Mutations in an antibody Fv modelled against a DUF982 domain-containing protein

Target, a DUF982 domain-containing protein from Phyllobacteriaceae (possibly one domain): MYAAQFALPVRLIMRTGEPVTEIYSAEEALDLLMAWPTQEGPIFNRALESCLAASAEPMLAEDARRYFVAFANASGLMARDVPLDSLYENGELKPLYR

Starting Fv: VH: QVQLVQSGAEVKKPGSSVKVSCKASGGRLKFYNISWVRQAPGQGLEWMGWIYPLIGNTNYAQKFQGRVIITADESSNTAYMELNSLKSEDTAVYYCAKDASVDVIDGKLEFILALEIWGQGTMVTVSS VL: DIVLTQTPLSLPVSLGDQASISCRSSQSLLHSDGNTYLHWYLQKPGQSPKLLIYKVSNRASGVPDRFSGSGSGTDFTLKISRVEAEDLGVYFCSQADDNDRRTFGAGTKLELK

Backbone model:
Amino acid sequence: MYAAQFALPVRLIMRTGEPVTEIYSAEEALDLLMAWPTQEGPIFNRALESCLAASAEPMLAEDARRYFVAFANASGLMARDVPLDSLYENGELKPLYR
Amino acid sequence: QVQLVQSGAEVKKPGSSVKVSCKASGGRLKFYNISWVRQAPGQGLEWMGWIYPLIGNTNYAQKFQGRVIITADESSNTAYMELNSLKSEDTAVYYCAKDASVDVIDGKLEFILALEIWGQGTMVTVSS
Amino acid sequence: DIVLTQTPLSLPVSLGDQASISCRSSQSLLHSDGNTYLHWYLQKPGQSPKLLIYKVSNRASGVPDRFSGSGSGTDFTLKISRVEAEDLGVYFCSQADDNDRRTFGAGTKLELK
């Protein structure tokens, strides 16, 4: 079990039609980033940097989660059927957009 | 604390190449990125590019694209900058620097994106 | 690339003077993440540059409080409230942009009259 656990996993679809992949920690997110085929651009870099920092300082896990989610969104990986828990940010319900 | 120690001064002829090393101590290169910056005599600072040693990806300034190659070797904890097709205007001090990506401020992660720790510099002289 | 224009290029002072150095960018430095990655470095004679101020107004570790940074958008200022001998050298502004590239100003030499 990794030390930099996320409060809520990040839910990804790695390939169309495959089961959801759940990422539970900054260390697991880092593993994905290290294997990613296009390792470039500021969104990738911030995800890499934050997950690397969190792997050394687990208190940064939730910050790293935010940047990793941004990467996943930009890469089209986020699962469309998100659990209700993913509507929360830092324990608070996110504003709903019209 | 991380320290960066660079290789010694070099004298080169036009048309040749130079490869400058930057060895880290007090920490592992894989935990941060390394920028290269040069300074011609009496001139300002010029950013050349950076590398994330953990994965080996690079970003080069457009001026140096095609002439510069930045690499890193995890086993020796050393980054390298190679500049090809040298000209007299490439005479400069070449610095490596730890590019400070993050810090923790008030319990929150903050991106800094500044050159926090610099090597001592390597003089490269290009003359015929 | 973003161009940073520093003024003055040379700033003669007496010890104890207040000093002010300007850095103007060719476009807004407001990053897409809401931060402004405008930094100041001091290069003392014969030394490597050292980080002085990061993200406009934050002093790096060990930097005295006589140094202050301010500004936004395209106009930034470094002030030294009371110049000391160890403050002499060349000051550079620098920025990190949305493409993770860096540029530097040409530098301002702080020197004795």

The site is mostly helical, with hydrophobic residues such as M34, L48, L52 and L60 alongside charged R46, E49 and D63. Heavy-chain CDR-H2 covers M34, Q39 and L48, CDR-H3 reaches from R46 to L60 and Y67, and light-chain CDR-L3 meets P42, N45 and R46. Binder residues carry the prefix H: or L:, and target residues carry none. Numbering is sequential along each chain. Every structure and binding outcome here is computed rather than measured.

Design 1. In silico, K to V at position H:108 with F to L at H:111 should sharply lower affinity. H:K108 only grazes D63, whereas H:F111 rests against R46, E49 and Y67. The variant has no reliable binding pose. Loss of the ring is a plausible cause, but the mutations are not separated.

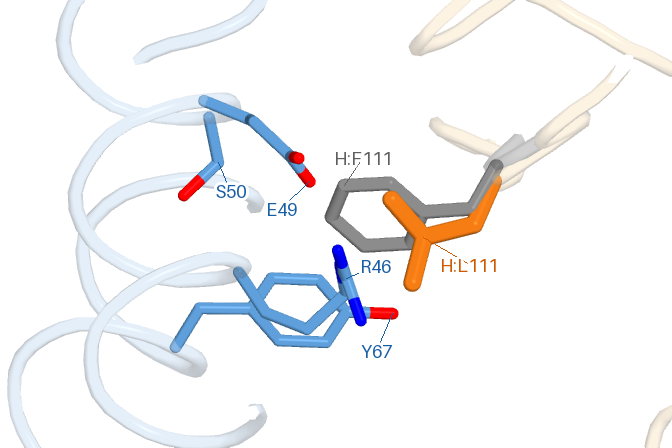
F to L at H:111, overlaid on the earlier pose near R46, E49, S50 and Y67, with the old side chain gray, the new one orange and target residues blue. In every panel, a dashed line is a polar contact in that particular model; some don't hold up in repeat predictions, and the text doesn't count them.

Design 2. The variant with L to E at position H:113 is predicted to bind less avidly than the working design, still the starting Fv. A salt bridge replaces packing against R46, which also gains a salt bridge from L:D33 and a hydrogen bond from L:Y37. However, H:Y52 loses its contacts with N45 and E49, including a hydrogen bond, which may outweigh these gains.

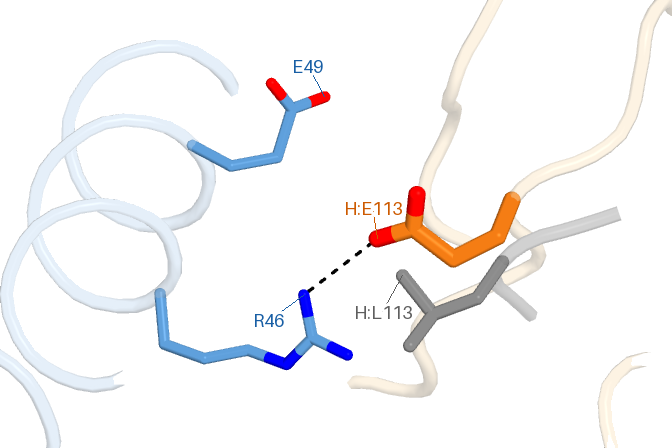
L to E at H:113, with R46 and E49.

Design 3. N to Q at position H:33 with F to L at H:111 leaves the Fv a much weaker predicted binder. H:N33 has only marginal contact with E49, and the ring against R46, E49 and Y67 is again removed. No dependable pose emerges to distinguish the two effects.

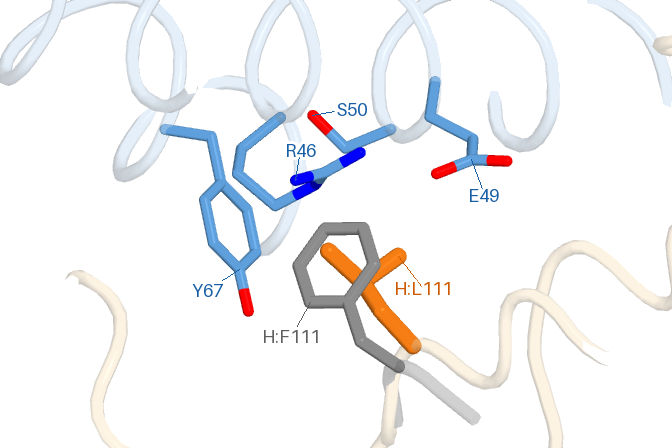
F to L at H:111, with R46, E49, S50 and Y67.

Design 4. The sequence containing S to R at position H:101 and F to Y at H:111 is predicted to bind far more loosely. H:S101 has no steady target contact beforehand. Both mutations add bulk and polar groups to CDR-H3, but the resulting pose is too uncertain to implicate either.

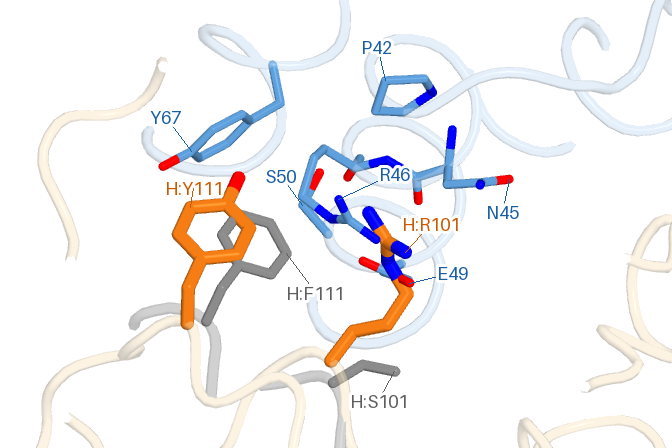
F to Y at H:111 and S to R at H:101, overlaid on the earlier pose near P42, N45, R46, E49, S50 and Y67.

Design 5. With F to E at position H:111, the modelled interaction loses much of its strength. No convincing pose remains. Although glutamate could pair with R46, it gives up the ring's broad surface and probably brings negative charge near E49.

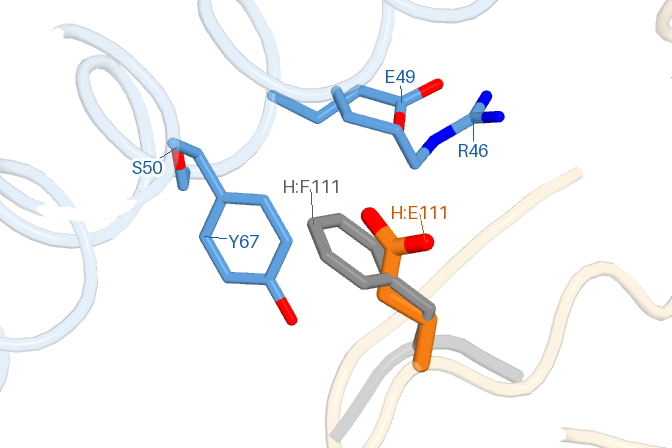
F to E at H:111, overlaid on the earlier pose near R46, E49, S50 and Y67.

Design 6. In silico, N to Y at position H:33 should not appreciably alter affinity. Tyrosine turns a glancing contact with E49 into packing and a hydrogen bond, but H:Y52 loses its own bond to E49 and its contact with N45. H:L54 trades L52 for L48. These exchanges appear to cancel, and the mutation is not kept.

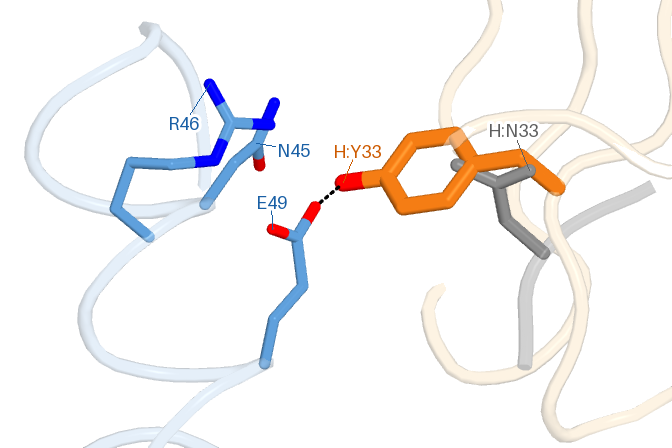
N to Y at H:33, with N45, R46 and E49.

Design 7. The variant with K to R at position H:30 and L to H at H:109 is expected to bind far less avidly. H:K30 merely brushes L52, while H:L109 lies against S50, L60 and D63 and hydrogen-bonds to D63 through its backbone. Polar histidine may suit this spot poorly, although it is not tested alone and the pose is unresolved.

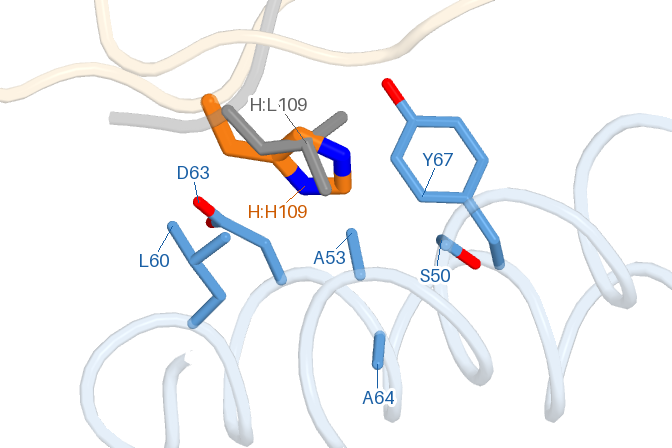
L to H at H:109, with S50, A53, L60, D63, A64 and Y67.

Design 8. Y to P at position H:52 with L to Y at H:109 leaves a much weaker predicted binder. Proline cannot reproduce the hydrogen bond to E49 and offers little surface to N45 and L48, while tyrosine may crowd the space beside L60. Either could explain the absence of a reliable pose.

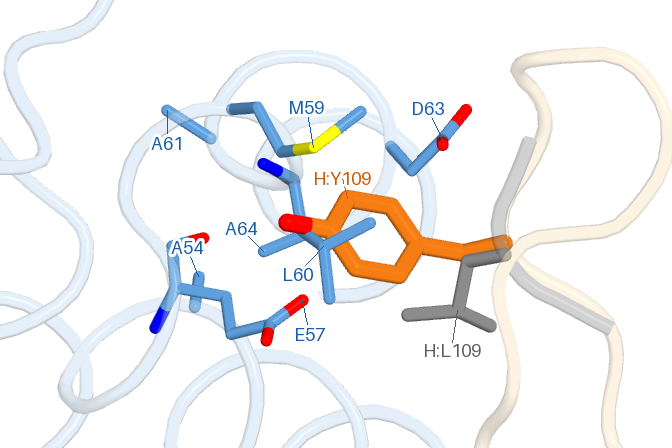
L to Y at H:109, overlaid on the earlier pose near A54, E57, M59, L60, A61, D63 and A64.

Design 9. The sequence containing F to V at position H:111 is predicted to bind more loosely. Valine keeps R46 and Y67 but loses E49, which instead gains a hydrogen bond from H:S101 and packing from H:V102. H:L113 loses contact with R46. A small hydrophobic residue apparently replaces the ring only in part.

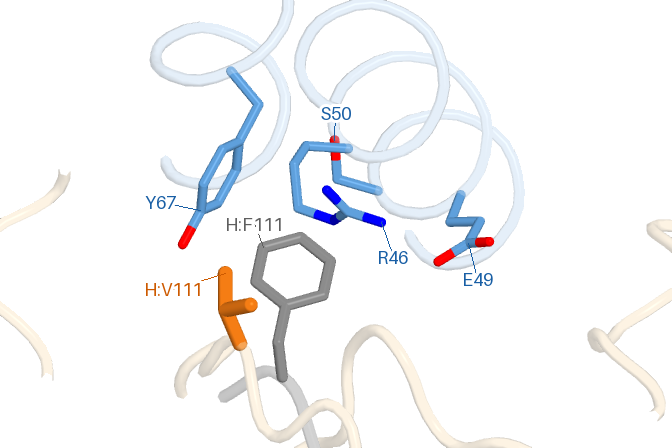
F to V at H:111, with R46, E49, S50 and Y67.

Design 10. With F to Y at position H:111 alone, the modelled interaction weakens greatly. Adding one hydroxyl to the ring that meets R46, E49 and Y67 leaves no dependable pose, suggesting a close fit with no room for a polar tip. This mutation could by itself account for design 4.

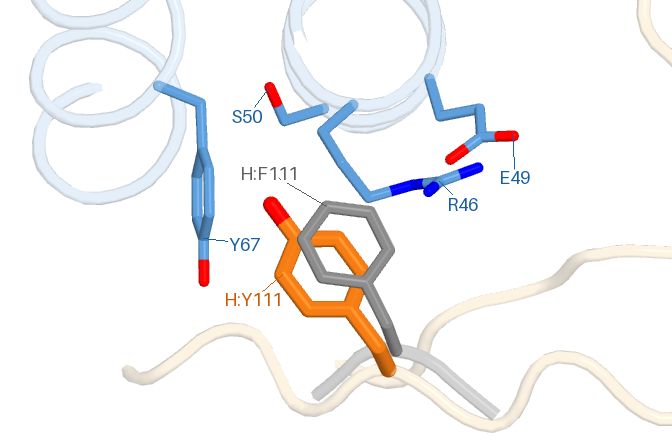
F to Y at H:111, overlaid on the earlier pose near R46, E49, S50 and Y67.

Design 11. In silico, E to D at position H:116 should raise affinity. Neither residue contacts the target steadily. Elsewhere, H:F31 leaves L52, H:F111 leaves E49, and L:D100 approaches the similarly charged E49. These changes do not explain the gain, which may reflect altered CDR-H3 shape. This becomes the working design.

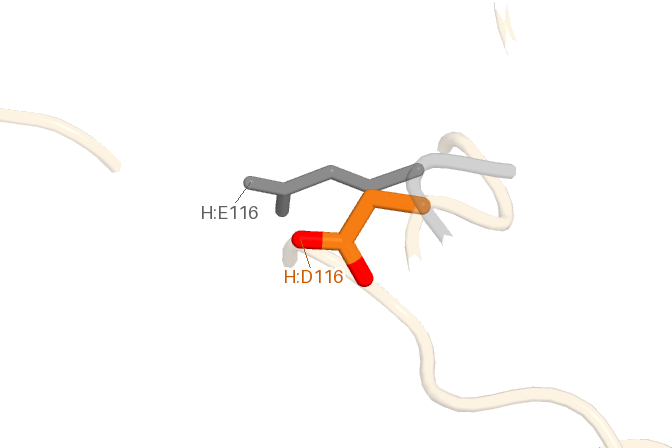
E to D at H:116, with no target residue close enough to draw.

Design 12. The variant with L to I at position H:54 and A to L at H:100 is predicted to bind more avidly than design 11. Isoleucine retains the hydrophobic contacts with M34 and L52, H:100 still makes no steady target contact, and H:D99 now lies near the like charge of E49. The contacts do not reveal the source of the improvement. Both mutations are carried forward.

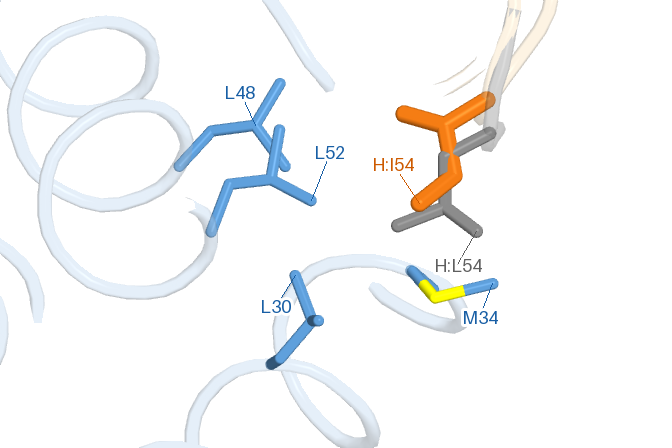
L to I at H:54, with L30, M34, L48 and L52.

Design 13. L to E at position H:113 with A to M at L:96 makes a stronger predicted binder than design 12. Glutamate replaces packing on R46 with a salt bridge, although it also sits near E49. Methionine just reaches R46, where alanine has no steady contact, and L:D100 no longer lies close to E49. Unlike in design 2, H:Y52 keeps its contacts. The different outcome could arise from L:M96 or from the mutations already adopted. Both new mutations enter the working design.

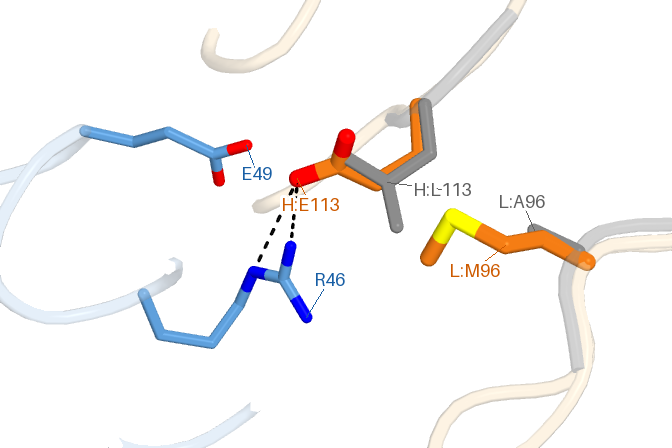
L to E at H:113 and A to M at L:96, with R46 and E49.

Design 14. The sequence containing V to I at position H:104 and F to L at H:111 is predicted to bind far more loosely than design 13. Isoleucine keeps L60 and adds E57. Leucine keeps R46 and Y67 but loses S50, which the ring contacts in the working design. Poorer filling at H:111 would fit the earlier results, though the pair is not separated.

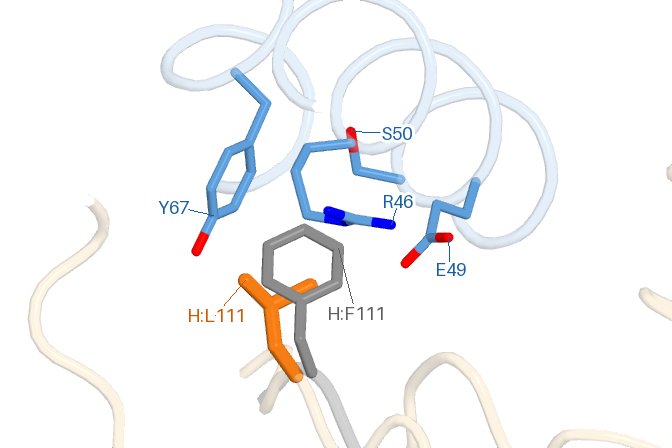
F to L at H:111, with R46, E49, S50 and Y67.

Design 15. With D to L at position H:99 and F to L at H:111, the modelled interaction falls far below that of the working design. Removing the aspartate eliminates a negative charge near E49, but any benefit is hidden: the ring against R46, S50 and Y67 also goes, and no credible pose remains.

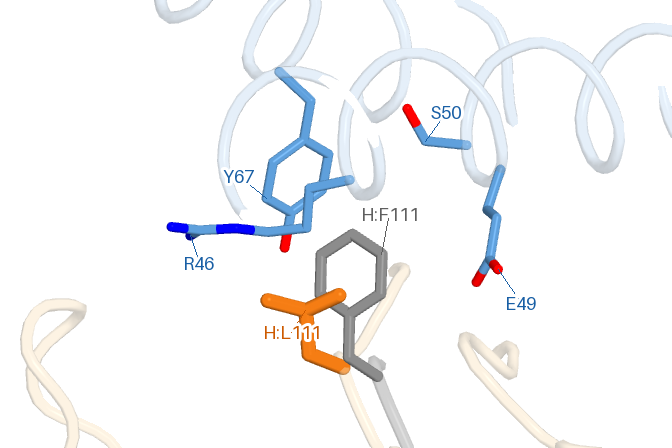
F to L at H:111, with R46, E49, S50 and Y67.

Design 16. In silico, I to Y at position H:55 with M to N at L:96 should sharply lower affinity. H:I55 nestles among M34, Q39, F44 and L48, where tyrosine may be too large, and polar asparagine replaces a methionine that grazes R46. The pose is uncertain, and neither mutation can be singled out.

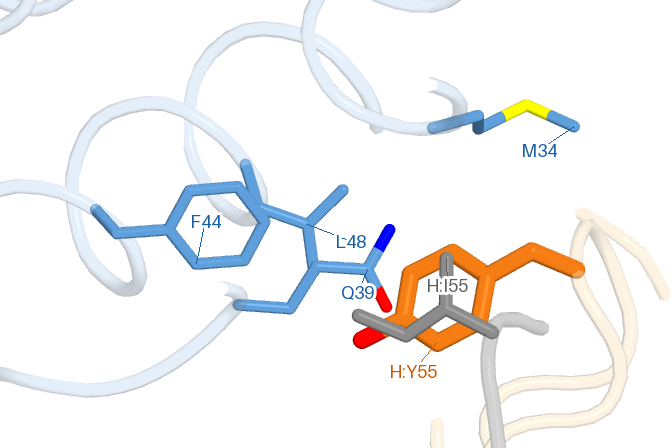
I to Y at H:55, with M34, Q39, F44 and L48.

Design 13 is the best overall, with a confidently modelled interface and far stronger predicted binding than the starting Fv. It carries H:I54, H:L100, H:E113, H:D116 and L:M96.

Final Fv: VH: QVQLVQSGAEVKKPGSSVKVSCKASGGRLKFYNISWVRQAPGQGLEWMGWIYPIIGNTNYAQKFQGRVIITADESSNTAYMELNSLKSEDTAVYYCAKDLSVDVIDGKLEFIEALDIWGQGTMVTVSS VL: DIVLTQTPLSLPVSLGDQASISCRSSQSLLHSDGNTYLHWYLQKPGQSPKLLIYKVSNRASGVPDRFSGSGSGTDFTLKISRVEAEDLGVYFCSQMDDNDRRTFGAGTKLELK

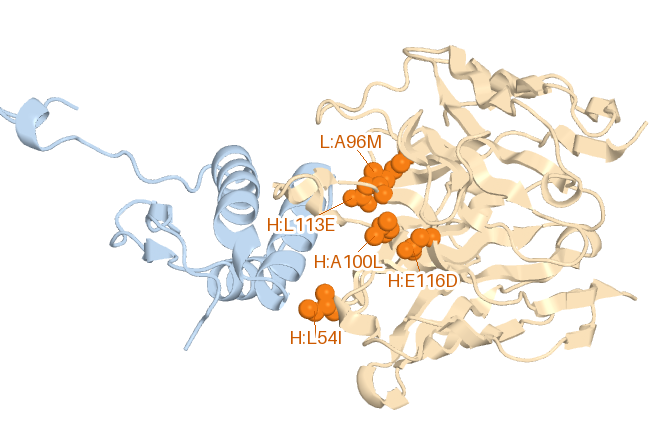
The final complex, with the target pale blue, the binder pale orange and side chains that differ from the start as orange spheres.

The predictions favor phenylalanine at H:111, against R46, S50 and Y67. Tyrosine, glutamate and valine each lower predicted affinity, as does every pair containing leucine there. Aliphatic side chains cover the hydrophobic patches: H:I54 and H:I55 around M34, F44, L48 and L52, and H:V104 and H:L109 at L60. Larger or more polar residues at H:55 and H:109 appear best avoided, although that evidence comes only from paired mutations.

The favored polar contacts are hydrogen bonds from H:Y52 to E49, H:N57 to the Q39 backbone, the H:L109 backbone to D63, and L:D100 to N45. R46 takes salt bridges from L:D100 and H:E113, the latter favored only in the final sequence context. New polar contacts bring no predicted gain where they displace H:Y52, whereas some negative charge near E49 is tolerated. The models also favor aspartate over glutamate at H:116, despite its lack of steady contact with the target.